# A nanobody against archaeal dihydroneopterin aldolase

A helical leucine, surrounded by charged side chains, offered a hydrophobic foothold at this site on archaeal dihydroneopterin aldolase. The binder was a nanobody, with residues numbered sequentially along each chain rather than by an antibody scheme. All structures and mutation effects described here were computed, not measured.

Target sequence: MSLLKSIFLQNFSDKRIFQTIFLESVVRTIDIGIHSFEIGHPQRIKFDIFVAIDSIEELVSDDIDDTLNYEYLIEILNSKTQGKRVSLLETLANDILDDVLLPEKVLAATVIVSKLDILDSGNIGCSVSRKK

Starting nanobody: DVQLVESGGGLVQAGGSLRLSCAASGFTFSSYVMYWGRQAPGKGREWVSGIGTDGGFAAYASSVKGRFTISRDNAKNTLYLQMNNLKPEDTALYYCARAVRSGGITSLYWGQGTQVTVSS

The two are predicted to dock like this:
């Protein structure tokens, strides 16, 4: 289990039975950041998204229309990374999280965004988490 | 003051269509995720649909998927719900809501509602 996934499970553990879907280590090159060297200079951003879904009744049905799947995360990520420039990682992360929480069956989620090109080695970024 | 004012409800025959509007004021509309909910007589409030701040992603309850379409016009501060192929079970008071982030929890600010009545 990745460190990022473990952090999500610790922060959003619930006594209810739930399913987790996720998008991990997806990289997009986008124009973000507040510093002059960042503005107009797209950089690699790594996305990790972890979603807790109420799954008790869904386990009775093998129907795609009754099941929330990970493809909606890809749709959201594409929508949020192809539009207007955002200056702060926190703003981007919260905008993604807002959409991730839209489906009724979603109980909680964590979005982690990391800049890959700032440090000589390692990553710097933020994590935002919310439950309904 | 934050205000959400729904309109466009009315009486319609089964199979018909209505378009609901929600006029927003007192806040930066484009910064908030918006929802539609409904409450049928004798029932609790049911989530119907939600739409992200830029309109790029929308989600629907299974009971309305394929028949209802949520949209927003951020320039006009207005949320919409296009309802097609209406059924008697869609009869309800329909509310729009603003989602608010507070302390890691999403909470809702609801409007007054507009009545939709679908006759068979």
């Amino acid at each position: 289990m990745s460190l990022l996934k473990s952090i999500f499970l610790q922060n959003f553990s619930d006594k209810r039975i739930f399913q987790t879907i996720f998008l991990e280590s997806v990289v997009r090159t986008i124009d973000i950041g507040i510093h002059s060297f960042e503005i107009g200079h797209p950089q690699r951003i790594k996305f990790d998204i972890f979603v807790a879904i109420d799954s008790i009744e869904e386990l009775v049905s093998d129907d795609i229309d009754d099941t929330l799947n990970y493809e909606y995360l890809i749709e959201i990520l594409n929508s949020k990374t192809q539009g207007k420039r955002v200056s702060l990682l926190e703003t981007l992360a919260n905008d993604i999280l807002d959409d991730v929480l839209l489906p009724e069956k979603v109980l909680a989620a964590t979005v982690i965004v990391s800049k890959l090109d700032i440090l000589d080695s390692g990553n710097i970024g933020c994590s935002v988490s919310r439950k309904k | 003051d934050v205000q959400l004012v729904e309109s466009g409800g009315g009486l319609v025959q089964a199979g018909g269509s209505l378009r609901l509007s929600c006029a927003a004021s007192g806040f930066t509309f484009s910064s908030y995720v918006m929802y539609w909910g409904r409450q049928a007589p004798g029932k609790g409030r049911e989530w119907v649909s939600g739409i992200g701040t830029d309109g790029g992603f929308a989600a629907y309850a299974s009971s309305v998927k394929g028949r209802f379409t949520i949209s927003r016009d951020n320039a006009k501060n207005t949320l919409y719900l296009q309802m097609n192929n209406l059924k008697p079970e869609d009869t309800a008071l329909y509310y729009c809501a603003r989602a608010v982030r507070s302390g890691g929890i999403t909470s809702l600010y609801w409007g007054q509602g507009t009545q939709v009545t679908v006759s068979s």

That leucine, target Leu102, lay against the nanobody's Val33 and Tyr35 in CDR1 and Phe57 and Ala59 in CDR2. Binder Asp54 formed a salt bridge with target Lys80, while CDR3 reached target Asp98 and the strand carrying Arg130 and Lys131. Each variant was compared with its parent, the best design up to that point.

## 1. Ile105Trp

Ile105Trp in CDR3 left predicted binding about the same. Isoleucine had only grazed target Arg130 and Lys131, whereas tryptophan rested against Lys131. Elsewhere, binder Thr53 lost its hydrogen bond to target Lys80. The mutation was not kept.

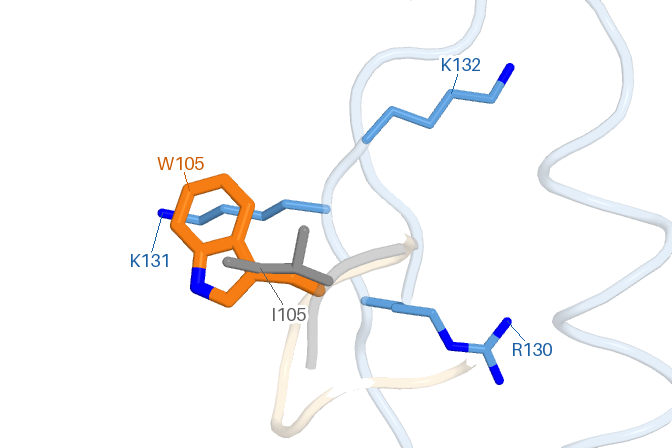
Ile105Trp near target Arg130, Lys131 and Lys132, with the old side chain gray, the new one orange and target residues blue. The close-ups each come from a single predicted structure, whose polar contacts are dashed; the discussion ignores those that don't recur across predictions.

## 2. Gly50Ser

The CDR2 variant Gly50Ser was predicted to bind more weakly. Serine made fuller contact with target Leu102 than glycine had, but binder Tyr35, Thr53 and Phe57 lost their contacts with target Leu102, Lys80 and Pro103, respectively. Even a small side chain here may have crowded its neighbors.

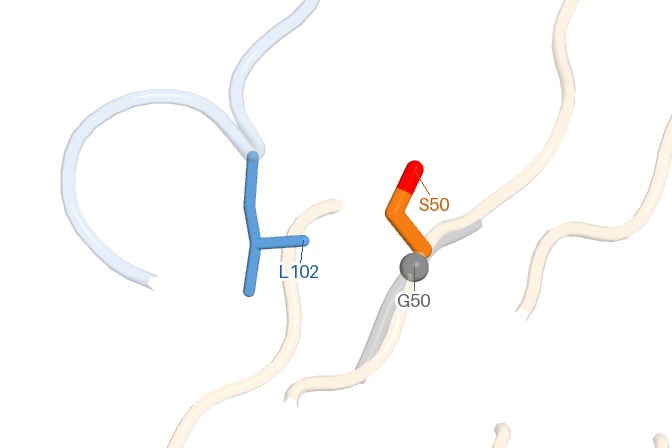
Gly50Ser beside target Leu102.

## 3. Thr106Gln

With Thr106Gln in CDR3, predicted binding was stronger, and this variant became the parent. Glutamine kept the main-chain hydrogen bond to target Lys131 and also lay along target Arg130, hydrogen bonding to it. Binder Ile105 settled against target Lys131 as well. The longer polar side chain probably reached a partner that threonine could not.

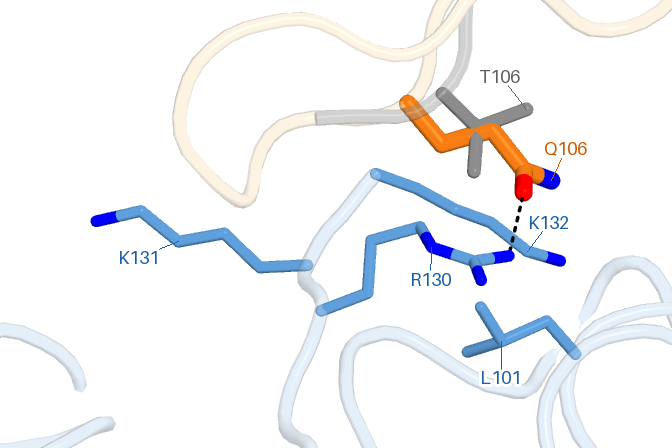
Thr106Gln with target Leu101, Arg130, Lys131 and Lys132.

## 4. Val33His

Val33His in CDR1 ranked lower than the parent. Histidine retained valine's contacts with target Asp98 and Leu102 and added hydrogen bonds to the side chain and backbone of target Asp99. These apparent gains did not explain the result.

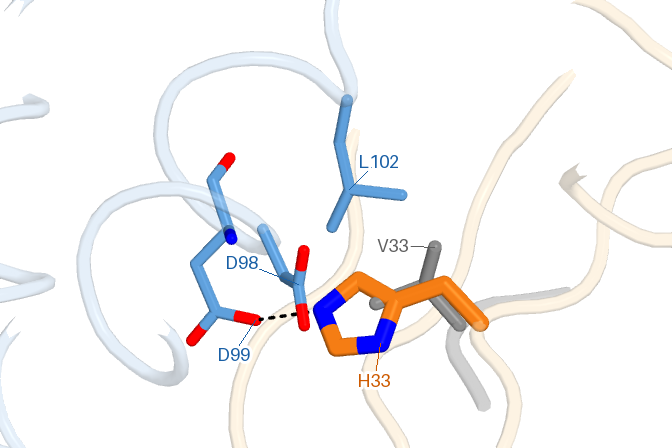
Val33His with target Asp98, Asp99 and Leu102.

## 5. Val33Ser + Arg101Lys

Val33Ser + Arg101Lys was predicted to bind more tightly, and both mutations joined Gln106 in the parent. Serine only brushed target Asp98 and Leu102, where valine had rested. In CDR3, lysine preserved arginine's salt bridge to target Asp98 and its contact with the like-charged Arg130. Binder Ala59 gained contact with target Leu102. Smaller side chains may have eased the fit, but neither mutation was tested alone.

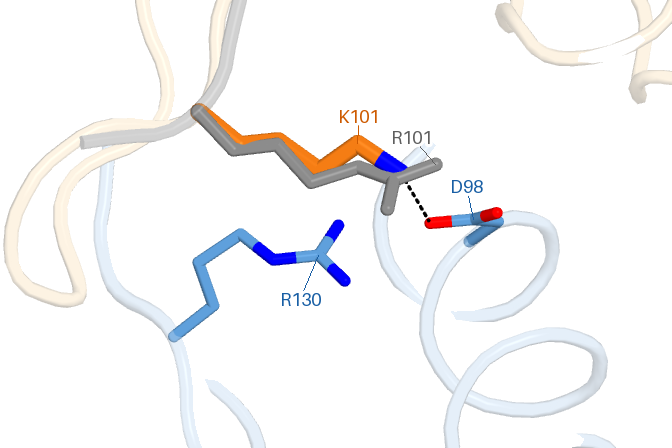
Arg101Lys with target Asp98 and Arg130.

## 6. Gly52Lys + Gln106Val

Predicted binding was far weaker for Gly52Lys + Gln106Val, and the nanobody could not be placed reliably. In the parent, CDR2's Gly52 sat near target Asp99 and Leu102, perhaps with little room for lysine. Valine could not have supplied Gln106's side-chain hydrogen bond to target Arg130. Either mutation, or both, could have been responsible.

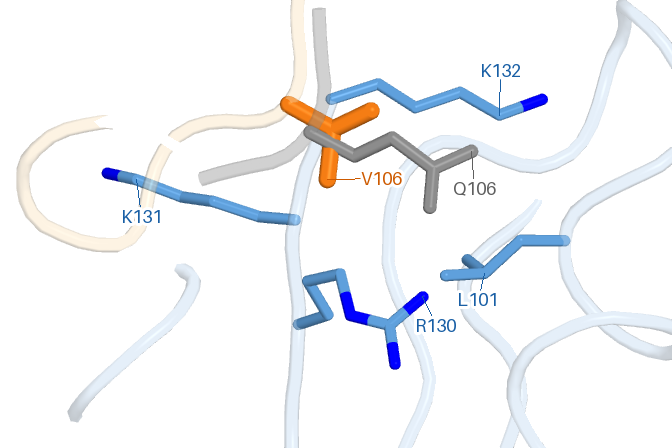
Gln106Val laid onto the parent's pose, with target Leu101, Arg130, Lys131 and Lys132.

## 7. Phe57Ser

Phe57Ser in CDR2 had a large negative predicted effect. The ring had spanned target Tyr72, Glu75, Ile76, Asp99 and Leu102, and without it no dependable binding arrangement emerged. Serine was presumably too small and polar to cover this partly hydrophobic patch.

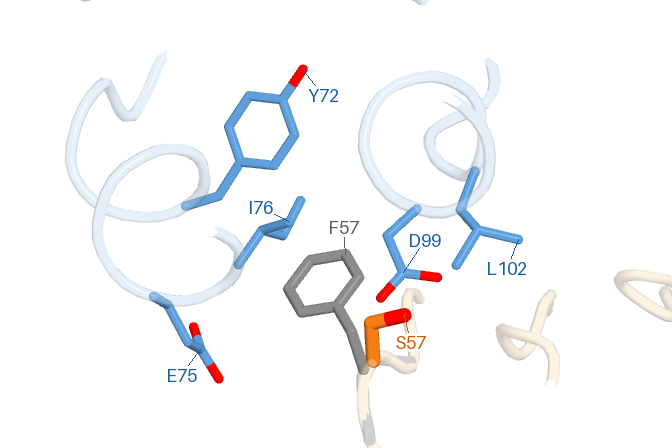
Phe57Ser laid onto the parent's pose, with target Tyr72, Glu75, Ile76, Asp99 and Leu102.

## 8. Gly104Asp

The CDR3 variant Gly104Asp was predicted to bind worse. Glycine's backbone hydrogen bond to target Lys131 disappeared, aspartate found no lasting partner, and binder Lys101 lost hold of target Asp98 and Arg130. The loop may have needed glycine's small size or flexibility to meet the strand.

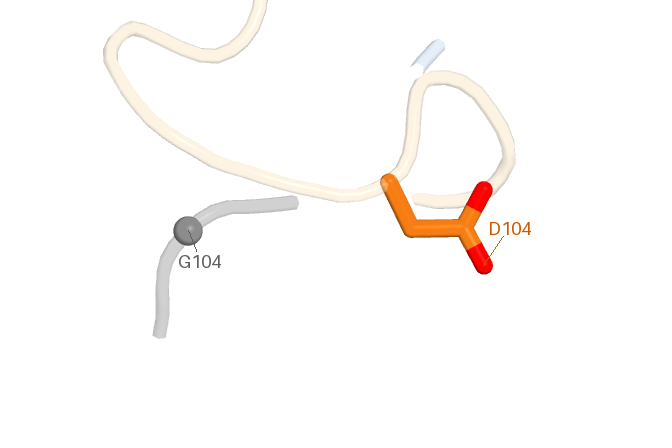
Gly104Asp with the parent laid onto the new pose and no target residue near enough to draw.

## 9. Lys101Arg + Gln106Ser

Lys101Arg + Gln106Ser ranked lower. Arginine made the same contacts as lysine, while serine kept the backbone bond to target Lys131 but gave up glutamine's hold on Arg130. Binder Ala59 also left target Leu102. The shorter reach at position 106 was a plausible cause, though the pair did not isolate it.

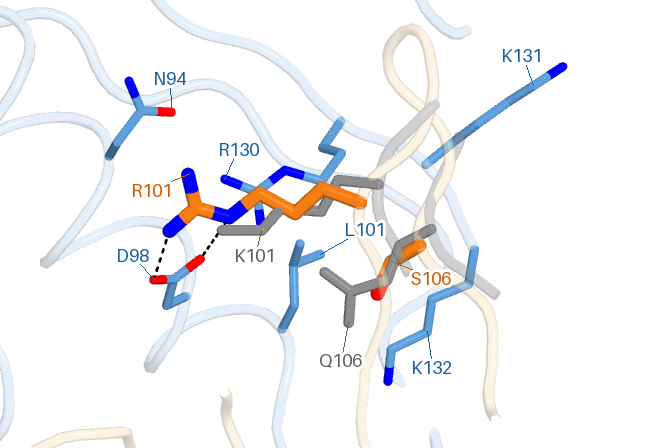
Lys101Arg + Gln106Ser with target Asn94, Asp98, Leu101, Arg130, Lys131 and Lys132.

## 10. Ser33His

Ser33His was predicted to bind far more weakly. Unlike serine, histidine pressed against target Asp98 and Leu102, and it hydrogen bonded to Asp99 and the Asp98 backbone. Meanwhile, binder Lys101 lost its salt bridge to target Asp98 and its contact with Arg130. Histidine had now ranked below both valine and serine, suggesting that its bulk cost more than its hydrogen bonds returned.

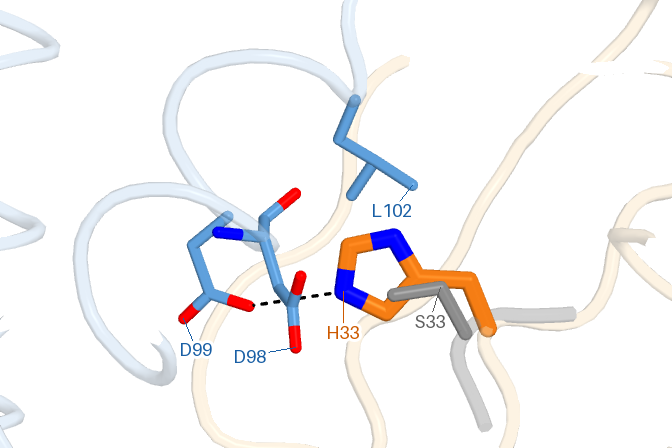
Ser33His with target Asp98, Asp99 and Leu102.

## 11. Ile105Asp

The predicted effect of Ile105Asp was negative. Isoleucine had leaned on target Lys131, but aspartate made no stable contact despite the positive charges nearby. Binder Ala59 also parted from target Leu102, and binder Lys101 from target Arg130. The carboxylate may have favored solvent and unsettled the loop.

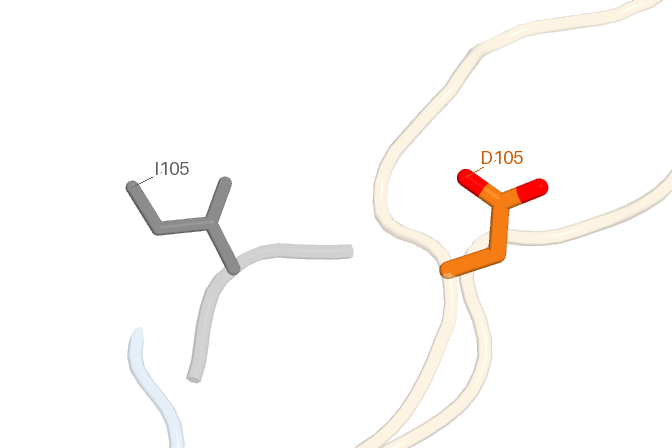
Ile105Asp with the parent laid onto the new pose and no target residue within drawing range.

## 12. Gly104Trp + Ile105Trp

Gly104Trp + Ile105Trp weakened predicted binding. Position 104 lost its backbone bond to target Lys131, and position 105 lost its contact there. Binder Gln106 no longer hydrogen bonded to target Arg130, while binder Lys101 traded packing against that arginine for a backbone hydrogen bond. Ile105Trp had been neutral in an earlier parent, which tentatively implicated the loss of glycine.

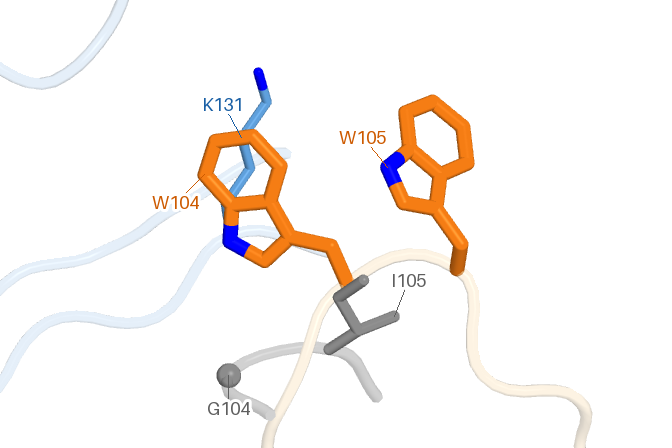
Gly104Trp + Ile105Trp near target Lys131, with the parent laid onto the new pose.

## 13. Ile105Thr

Ile105Thr ranked about level with the parent and was not carried forward. Threonine only skimmed target Arg130, Lys131 and Lys132, so isoleucine's closer contact with Lys131 apparently contributed little.

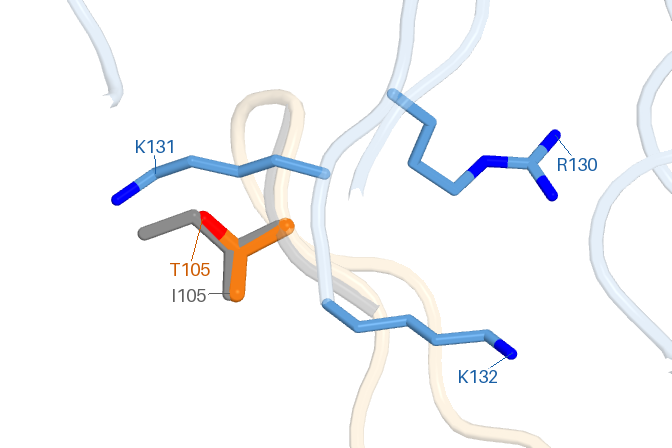
Ile105Thr with target Arg130, Lys131 and Lys132.

## 14. Gly56Lys

Predicted binding was essentially unchanged by Gly56Lys in CDR2, and the parent was retained. Like glycine, lysine made only glancing contact with target Ser79, as expected for a rim position with room for a long side chain.

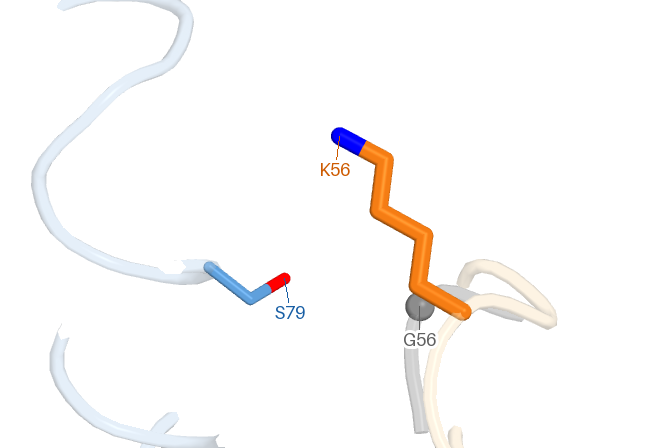
Gly56Lys beside target Ser79.

## 15. Phe57Asn

Phe57Asn was predicted to bind far worse. As with serine, the nanobody's placement became uncertain. A small amide was probably no substitute for a ring lying across target Tyr72, Ile76 and Leu102.

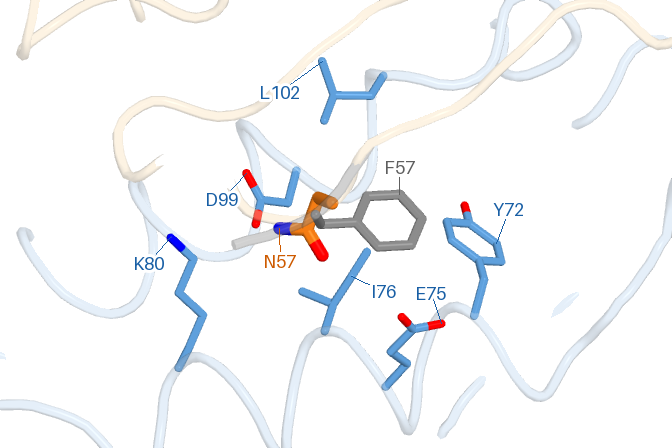
Phe57Asn laid onto the parent's pose, with target Tyr72, Glu75, Ile76, Lys80, Asp99 and Leu102.

## 16. Gly50Asn + Thr53Asn

The CDR2 pair Gly50Asn + Thr53Asn ranked far lower. Both original residues had made only slight contact. Asn50 now met target Leu102 and hydrogen bonded to its backbone, while Asn53 bonded to target Lys80. However, binder Tyr35, Trp47 and Phe57 lost contact with target Leu102, Pro103 and Asp99, respectively. This resembled Gly50Ser and suggested crowding, although Thr53Asn may have contributed.

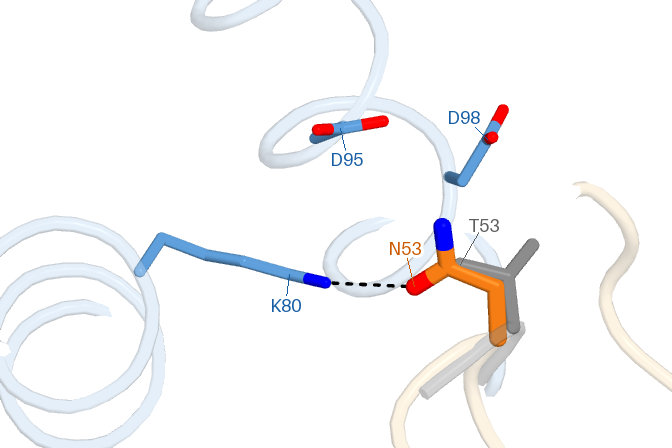
Thr53Asn with target Lys80, Asp95 and Asp98.

## 17. Tyr35Phe + Gly50Phe

With Tyr35Phe + Gly50Phe, predicted binding was much weaker, and the modelled complex was too uncertain to interpret. Both positions had faced target Leu102. A ring in place of Gly50 could well have obstructed that leucine, but its effect could not be separated from the loss of Tyr35's hydroxyl.

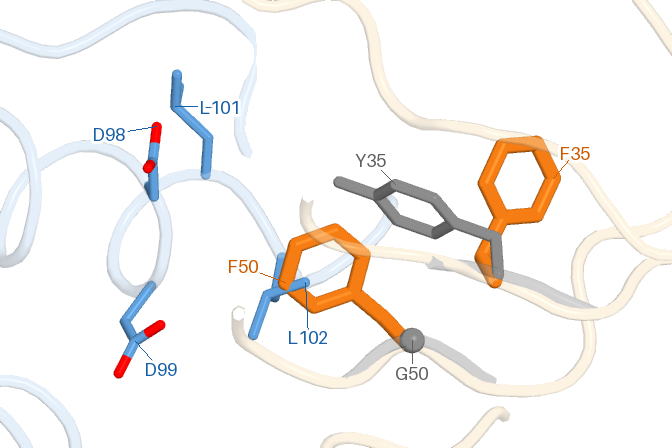
Tyr35Phe + Gly50Phe laid onto the parent's pose, with target Asp98, Asp99, Leu101 and Leu102.

## 18. Gly56Lys + Leu108Asp

Gly56Lys + Leu108Asp had a negative predicted effect. Position 56 still just brushed target Ser79, and CDR3 position 108 had no persistent target contact before or after. Yet binder Lys101 disengaged from target Asp98 and Arg130. Because Gly56Lys alone was neutral, Leu108Asp was the likelier cause, perhaps through a change in loop shape.

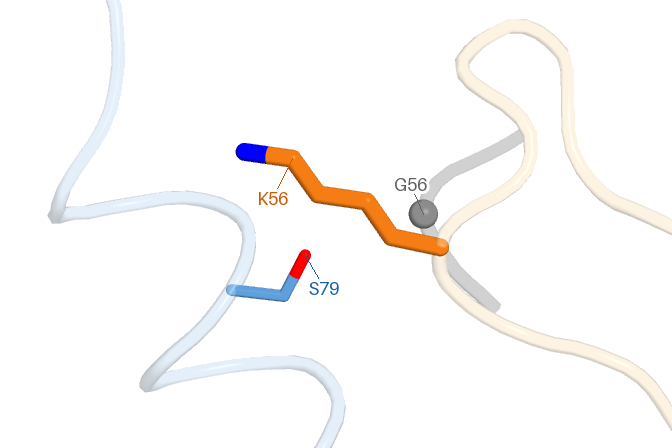
Gly56Lys from the double variant, beside target Ser79.

## The best design and what the predictions favored

The best design was variant 5, carrying Val33Ser + Arg101Lys + Thr106Gln. It ranked far higher than the start, and its interface was predicted with moderate confidence.

Final nanobody: DVQLVESGGGLVQAGGSLRLSCAASGFTFSSYSMYWGRQAPGKGREWVSGIGTDGGFAAYASSVKGRFTISRDNAKNTLYLQMNNLKPEDTALYYCARAVKSGGIQSLYWGQGTQVTVSS

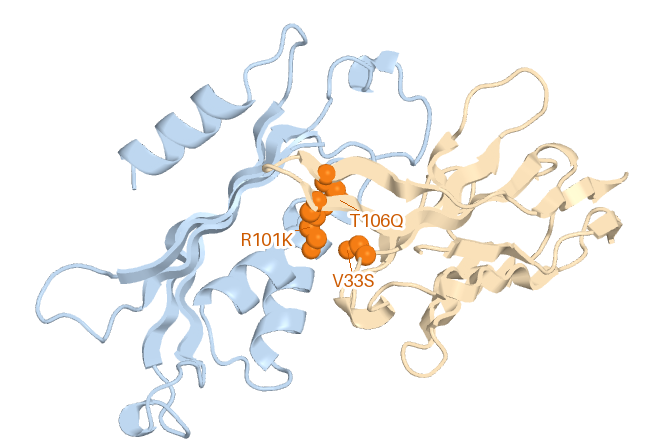
The final complex, with the target pale blue, the nanobody pale orange and side chains that differ from the start as orange spheres.

On the target's helices, the predictions favored a large hydrophobic ring at binder position 57, covering target Tyr72, Ile76 and Leu102. Binder Tyr35, Ala59 and framework Trp47 completed the packing around target Leu102 and Pro103, and binder Asp54 paired with target Lys80. Nearby, small residues fared best, with glycine at binder position 50 and serine at 33 in the top design.

In CDR3, the favored combination was Lys101 paired with target Asp98, Gly104 bonded to the backbone of target Lys131, and a long polar Gln106 reaching target Arg130. Binder position 56 tolerated lysine, and 105 tolerated threonine or, in the starting design, tryptophan.

The predictions argued against small polar residues at binder position 57, histidine at 33, side chains at 50 or 104, and aspartate at 105 or, probably, 108. Added hydrogen bonds were no guarantee of a higher rank, particularly when existing packing or the salt bridge to target Asp98 was lost in exchange.